# A minibinder against a LytTR family DNA-binding domain

The starting design was a 63-residue minibinder in which two helices flanked a single strand. That strand lay between two strands of the target, a LytTR family transcriptional regulator DNA-binding domain-containing protein from Atopobiaceae. All structures and binding outcomes described here were computed, not measured.

Target sequence: MEVRVIEEKGRRSIAVRVLSAPGDGRAAALARRISLLDGRVSGYPAGGPERRLVALADIVLFEVAETRARMLLRSGEELESTLRLCEIETALEGSEFVRVSRQIIVNFALVRTIRPELAGRLTLRLENGCEVLVTRTYVSAIRRRLEMGDSYEKR

Starting binder: HVSEEEKRRFRERLRRAGEEAERRGLPPMEVEIAFDPGMSAERVRRERRRFARIFERVQREAQ

Co-folded model of the target and the binder:
């Protein structure tokens, strides 16, 4: 297997591409293995069959689009997933990714601020300026994560 | 975590695909790592090292 590193002006994130002849099943097998070993996920740019591997650290959030998930990258790029949001939640269990509503999973490593809201909800402000509402059903999981990460060492 | 069952499935899928690729005379695969030249040199070095380790592991598991 030959690996090349290339510079592409205008990229917002690191991408790994597996280039092969059409119908070469080795490419799909390799992409899946890389994803499992690296904590990366596969995504598809709109309108193309190209599979990209994206580092989890570069993903701001996943959100439901129709029946499948889309991912928003730190670069501002959107990619489509073949997985449903629940499948992504299961695959990323134990990571920095936390489900905050029926529609959204957030990369908690990229949260800048957390603000209480009425009715026991929370608003998360992400590094890209987006604000995401943590709905009541999901608040307890977020609070548990804050208590574990907000040790007395901060004081 | 990559289970032994997952490694076995990976090897089998790769073997089957490789046999088919030889029957079809397909060219070698290539992997590209693309980044914005504006990324810090430290981040680029870190990611290069990380992917080198991953690719070595992939190759070992394929055998």
């Amino acid at each position: 297997m030959e690996v090349r590193v290339i510079e592409e002006k205008g990229r917002r994130s690191i991408a790994v591409r597996v280039l092969s002849a059409p119908g070469d099943g080795r490419a799909a097998a390799l992409a899946r293995r890389i994803s499992l070993l690296d904590g990366r996920v596969s995504g598809y740019p709109a309108g193309g069959p190209e599979r990209r591997l994206v580092a989890l650290a570069d993903i701001v959030l996943f959100e439901v689009a129709e029946t499948r998930a889309r991912m928003l990258l730190r670069s501002g790029e959107e990619l489509e997933s073949t997985l449903r949001l629940c499948e992504i939640e299961t695959a990323l269990e134990g990571s920095e990714f936390v489900r905050v509503s029926r529609q959204i999973i957030v990369n908690f490593a990229l949260v800048r601020t957390i603000r209480p809201e009425l009715a026991g909800r929370l608003t998360l402000r992400l590094e890209n300026g987006c604000e995401v509402l943590v709905t009541r059903t999901y608040v307890s999981a977020i609070r548990r994560r804050l208590e574990m990460g907000d040790s007395y060492e901060k004081r | 975590h990559v289970s032994e069952e997952e490694k076995r499935r990976f090897r089998e899928r790769l073997r089957r695909a490789g046999e088919e690729a030889e029957r079809r005379g397909l060219p070698p695969m290539e992997v590209e790592i693309a980044f914005d030249p504006g990324m810090s040199a430290e981040r680029v070095r870190r990611e290069r090292r990380r992917f080198a380790r991953i690719f070595e592991r992939v190759q070992r598991e394929a055998q």

The binder's strand, Met29 to Phe35, made backbone hydrogen bonds with target Glu2 to Glu8 on one side and Ala15 to Leu19 on the other. Both binder helices lay against the target helix bearing Arg26 and Arg33. Each variant was compared with its parent, the best design up to that point.

## The strand and its approaches

With P37R in place, the binder was predicted to underperform the parent. Binder Pro37, in the loop after the strand, had rested against target Glu7 and Lys9. The variant could not be placed with confidence, but a flexible arginine may have loosened the turn and brought positive charge near Lys9.

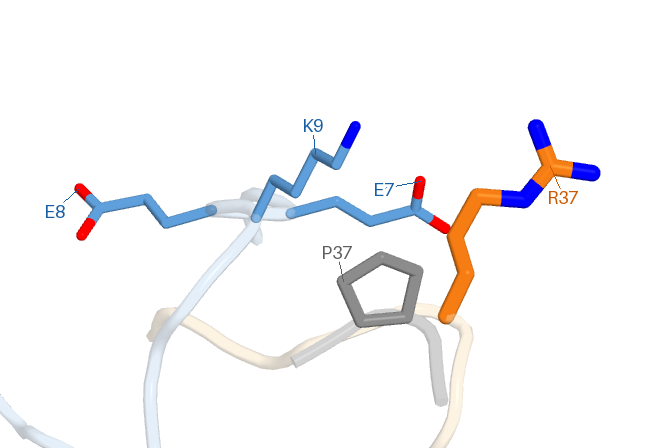
P37R, overlaid on the parent's pose near target Glu7, Glu8 and Lys9, with the old side chain gray, the new one orange and target residues blue. Each close-up shows one of several predicted models, with close polar atoms joined by dashes; some don't hold up in repeat predictions, and the text doesn't count them.

Relative to the parent, A17S made for a poorer binder in the prediction. Ala17, in the binder's first helix, had touched target Gly25 and Arg26. No reliable pose emerged; serine may have been too polar, or too weak a helix former, for this spot.

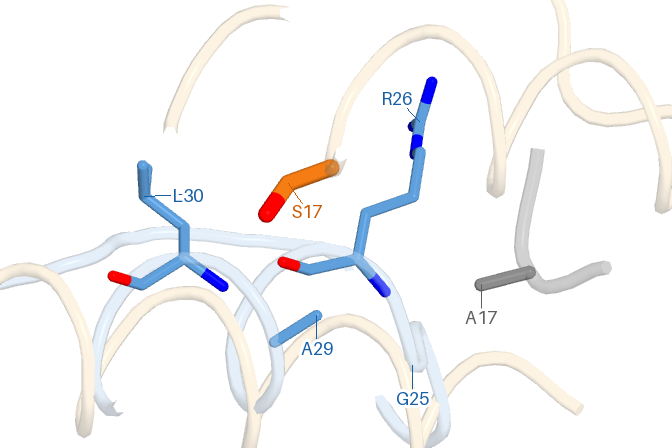
A17S, overlaid on the parent's pose beside target Gly25, Arg26, Ala29 and Leu30.

The next substitution was A34E, and the computed outcome was a steep decline in binding. Binder Ala34 had paired its backbone with target Ala15 and packed against Ile6 and Glu8. The new arrangement was uncertain, but glutamate plausibly crowded the site and repelled Glu8.

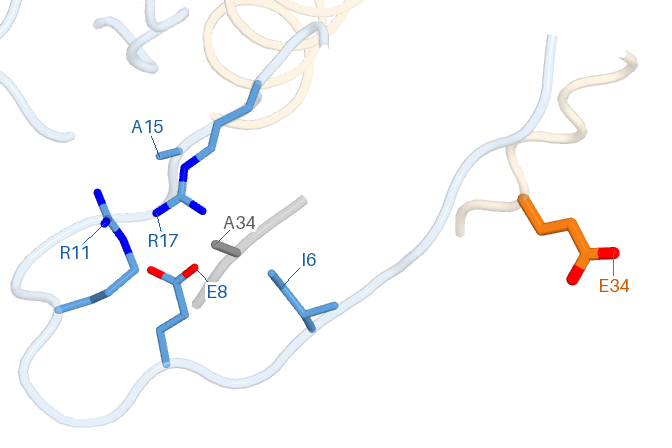
A34E, overlaid on the parent's pose among target Ile6, Glu8, Arg11, Ala15 and Arg17.

In the models, P27W appeared to compromise binding severely. Binder Pro27, in the loop before the strand, had touched target Ala21 and hydrogen-bonded through its backbone to Arg26. Tryptophan yielded no dependable structure, perhaps because it was too bulky or no longer held the loop's shape.

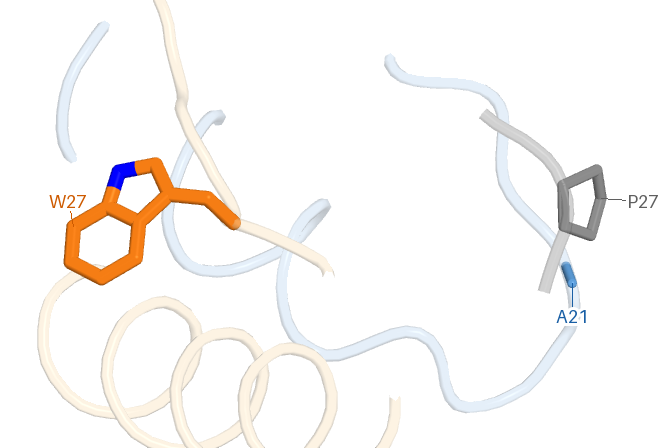
P27W, overlaid on the parent's pose next to target Ala21.

Together, I33T and F51M rendered the binder far less potent by prediction. In the binder, Ile33 of the strand had packed against target Val3, and Phe51 of the second helix against Val16 and Asp38. Both substitutions probably thinned the hydrophobic packing, though the pose was unresolved and their effects could not be separated.

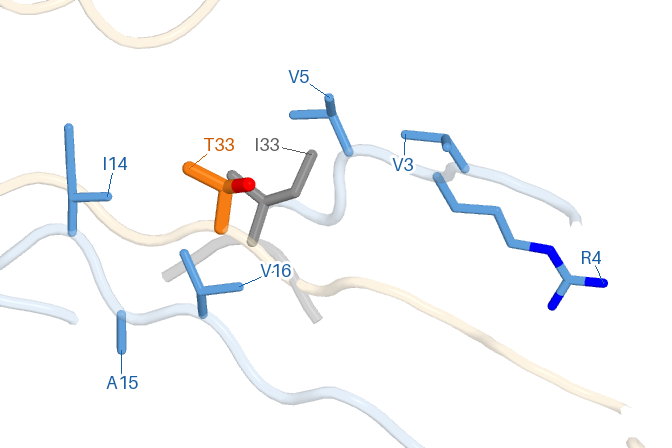
I33T, with target Val3, Arg4, Val5, Ile14, Ala15 and Val16.

## The second helix

Owing to E61V, the modelled complex weakened greatly. Binder Glu61 had formed a salt bridge with target Arg33, which valine cannot do. That loss was a likely cause, although the variant's position remained uncertain.

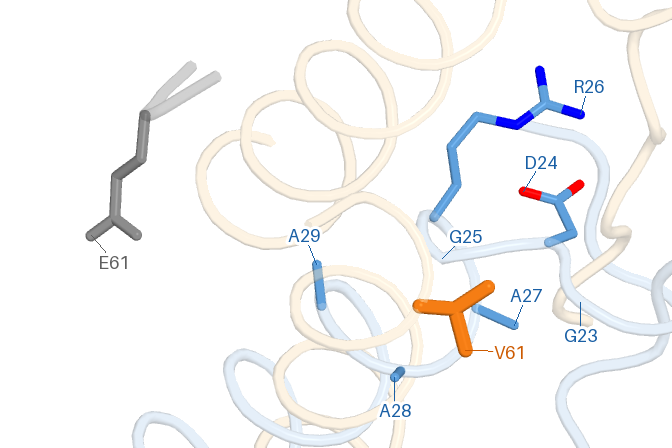
E61V, overlaid on the parent's pose alongside target Gly23 to Ala29.

With I54L in place, the binder was expected to fall far short of the parent. Binder Ile54 had nestled against target Ile34, Leu37 and Asp38. There was no trustworthy model of the variant, but since leucine is equally large and branches differently, shape seemed to matter.

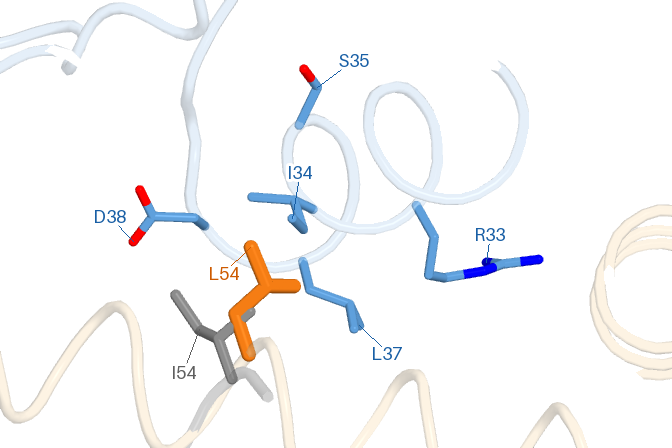
I54L, overlaid on the parent's pose near target Arg33, Ile34, Leu37 and Asp38.

## The ends of the strand

Relative to the parent, E30D with D36S gave a roughly equivalent binder in the calculation. Binder Glu30 had formed a salt bridge with target Arg4. The shorter aspartate lost it and hydrogen-bonded to the backbone of target Glu2, close to that residue's negative charge, while staying paired with Leu19. Binder Ser36 kept the contact with target Arg11 and added a hydrogen bond to its backbone.

The pose also shifted, drawing the binder's first helix from target Gly25, Arg32 and Arg33 toward Val3 and Val5. Gains and losses may have cancelled, and the parent was retained.

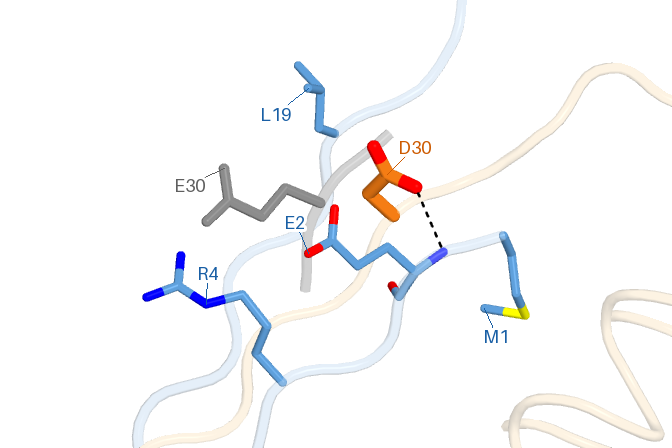
E30D, with target Met1, Glu2, Arg4 and Leu19.

F35Y and Q59M were then made together, and the predicted outcome was a decline in binding. Binder Phe35, at the strand's end, had packed against target Val5, Ile6, Glu7 and Ile14, while Gln59 of the second helix only grazed target Met1. Without a reliable pose, the cause remained unclear.

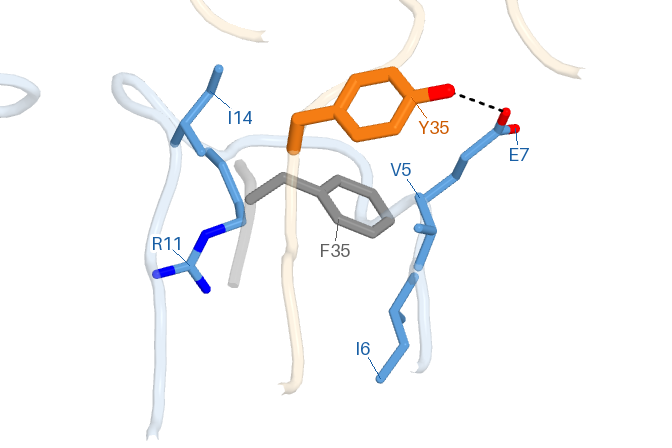
F35Y, with target Val5, Ile6, Glu7, Arg11 and Ile14.

## The two helices

According to the models, E47Q boosted binding. Glu47, in the binder's second helix, had touched only target Ile14. Glutamine packed against Ser13, Ile14 and Leu37 and hydrogen-bonded to the backbone of Ile14. A neutral amide can both donate and accept hydrogen bonds, and probably sat more easily than a carboxylate near target Asp38.

The pose shifted, bringing binder Phe10 and Arg11 onto target Val5, and Arg11 onto Val3 as well. The same contacts had appeared with E30D and D36S without benefit, so the glutamine's own interactions seemed the likelier explanation. This variant became the parent.

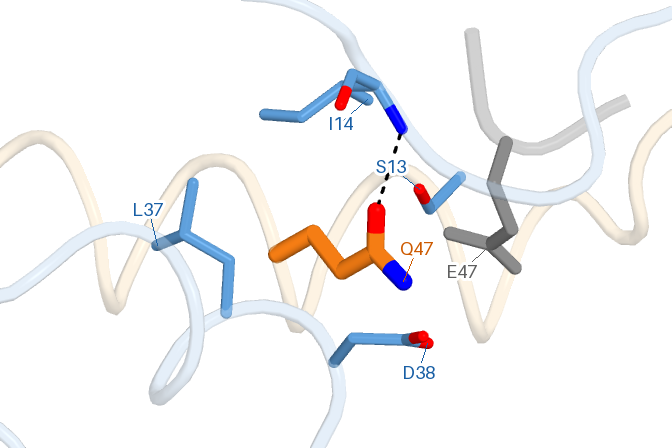
E47Q, with the earlier binder overlaid on the new pose, beside target Ser13, Ile14, Leu37 and Asp38.

R11E rendered the binder neither more nor less potent, as far as the prediction could tell. At this position in the binder's first helix, glutamate lay against target Val3 and Val5 just as arginine had. The contact presumably used the side chain's hydrocarbon stem, whatever the charge at its tip. Arginine was kept.

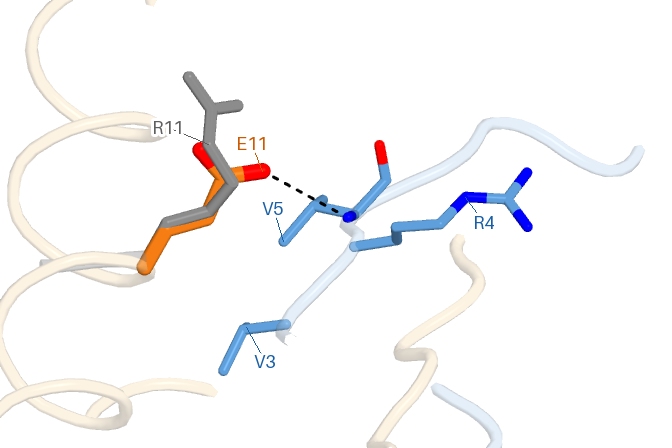
R11E, with target Val3, Arg4 and Val5.

Owing to R57Q, the computed complex strengthened. In the shifted pose, binder Arg57 had lain against target Cys86 and Thr90. Glutamine still touched Thr90 and made hydrogen bonds to both it and target Arg33. These bonds, and the removal of a positive charge near Arg33, could account for the gain. R57Q was carried forward.

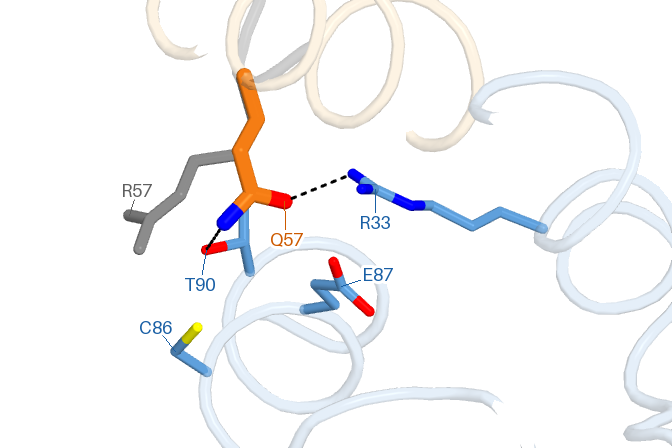
R57Q, with target Arg33, Cys86, Glu87 and Thr90.

## Side-chain packing along the strand and second helix

With I33M and I54G in place, the binder was predicted to underperform the parent by a wide margin. Binder Met33 preserved the backbone pairing with target Arg4 and Ile6 and the contact with Ile14, and also reached Val16. Binder Ile54 had by now settled against target Arg33 and Ala91, whereas glycine merely brushed Leu30 and Arg33. Elsewhere, binder Met29 lost its backbone pairing with target Glu2. A cavity and a less stable helix at Gly54 were plausible causes, but neither substitution was tested alone.

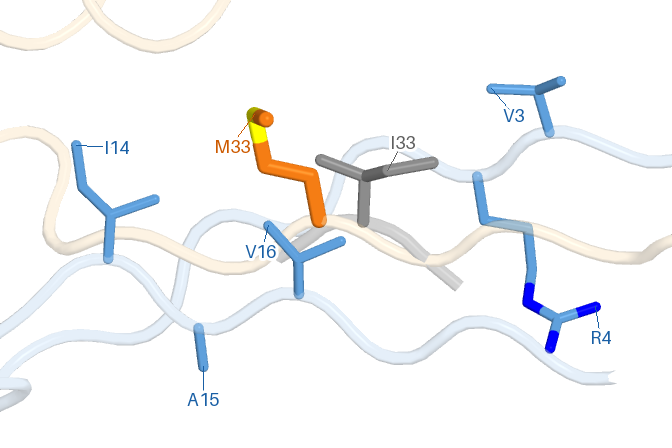
I33M, with target Val3, Arg4, Ile14, Ala15 and Val16.

Relative to this later parent, I54L again made a poorer binder in the model. Leucine touched target Arg33 and Ala91 just as isoleucine had, so the contacts did not explain the loss. Both leucine variants were consistent with a preference for isoleucine's shape.

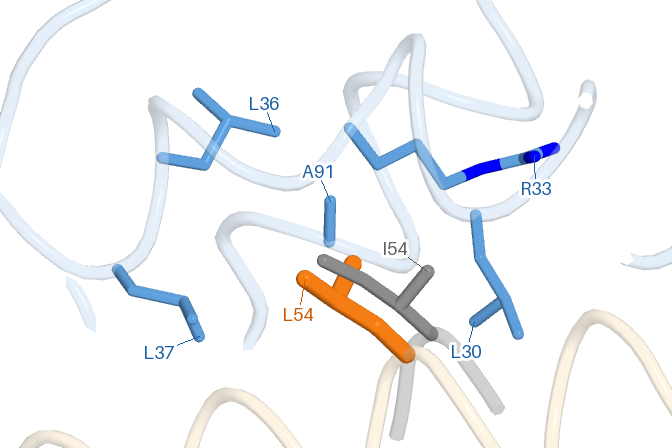
I54L, with target Leu30, Arg33, Leu36, Leu37 and Ala91.

M29L was introduced at the start of the binder's strand, and predicted binding was essentially unchanged. Leucine kept the backbone pairing with target Glu2 and the packing against Ser20 and Arg26. It lost the contact with target Met1, which apparently contributed little. Methionine was retained.

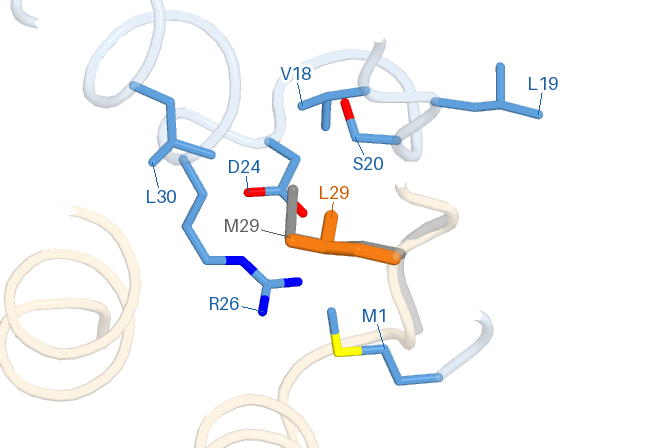
M29L, with target Met1, Leu19, Ser20, Arg26 and Leu30.

In the calculations on this parent, F35Y with Q59M appeared to boost binding. Binder Tyr35 reproduced phenylalanine's packing against target Val5, Ile6 and Glu7 and its backbone bonds to Ile6 and Glu8. Binder Met59 packed against target Arg26, to which glutamine had been hydrogen-bonded. Binder Asp36 also gained contact with target Glu8, and binder Arg50 with target Leu92.

Neither substitution could be credited alone, and both were kept. The same pair had lowered predicted binding in the starting design, so its value seemed to depend on the intervening substitutions and the shifted pose.

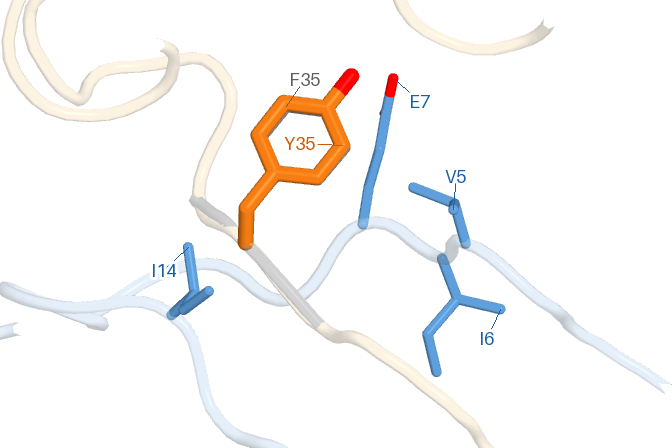
F35Y, with target Val5, Ile6, Glu7 and Ile14.

## The complex as a whole

The best design carried F35Y, E47Q, R57Q and Q59M. It was predicted to bind far better than the starting design, with a confidently modelled interface.

Final binder: HVSEEEKRRFRERLRRAGEEAERRGLPPMEVEIAYDPGMSAERVRRQRRRFARIFEQVMREAQ

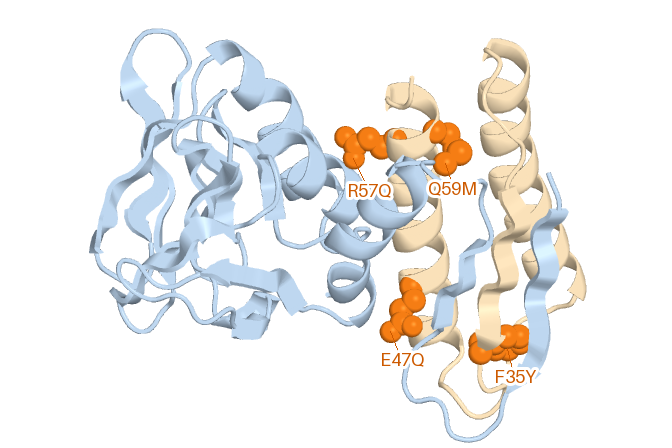
The final complex, with the target pale blue, the binder pale orange and the side chains that differ from the start as orange spheres.

The predictions favored a binder strand paired on both edges with the target, with Glu32 forming salt bridges to target Arg4 and Arg17. Along this strand they favored a small residue at 34, beside target Ile6 and Glu8, and an aromatic ring at 35, with prolines at 27 and 37 in the flanking loops. Binder Ile33 and Phe51 supplied hydrophobic packing near target Ile14 and Val16, though they were only ever changed in paired substitutions.

On the second helix, the models preferred neutral amides at 47 and 57, bonded to target Ile14 and Arg33 respectively, isoleucine at 54, and glutamate at 61 opposite Arg33. Tyr35 with Met59 was favored only once both amides were present. Binder positions 11 and 29, and 30 with 36, tolerated the changes tried.

The predictions argued against bulk or charge in place of the two prolines, serine at 17, an acid at 34, leucine at 54, thinner hydrophobic packing, and loss of the salt bridge to target Arg33.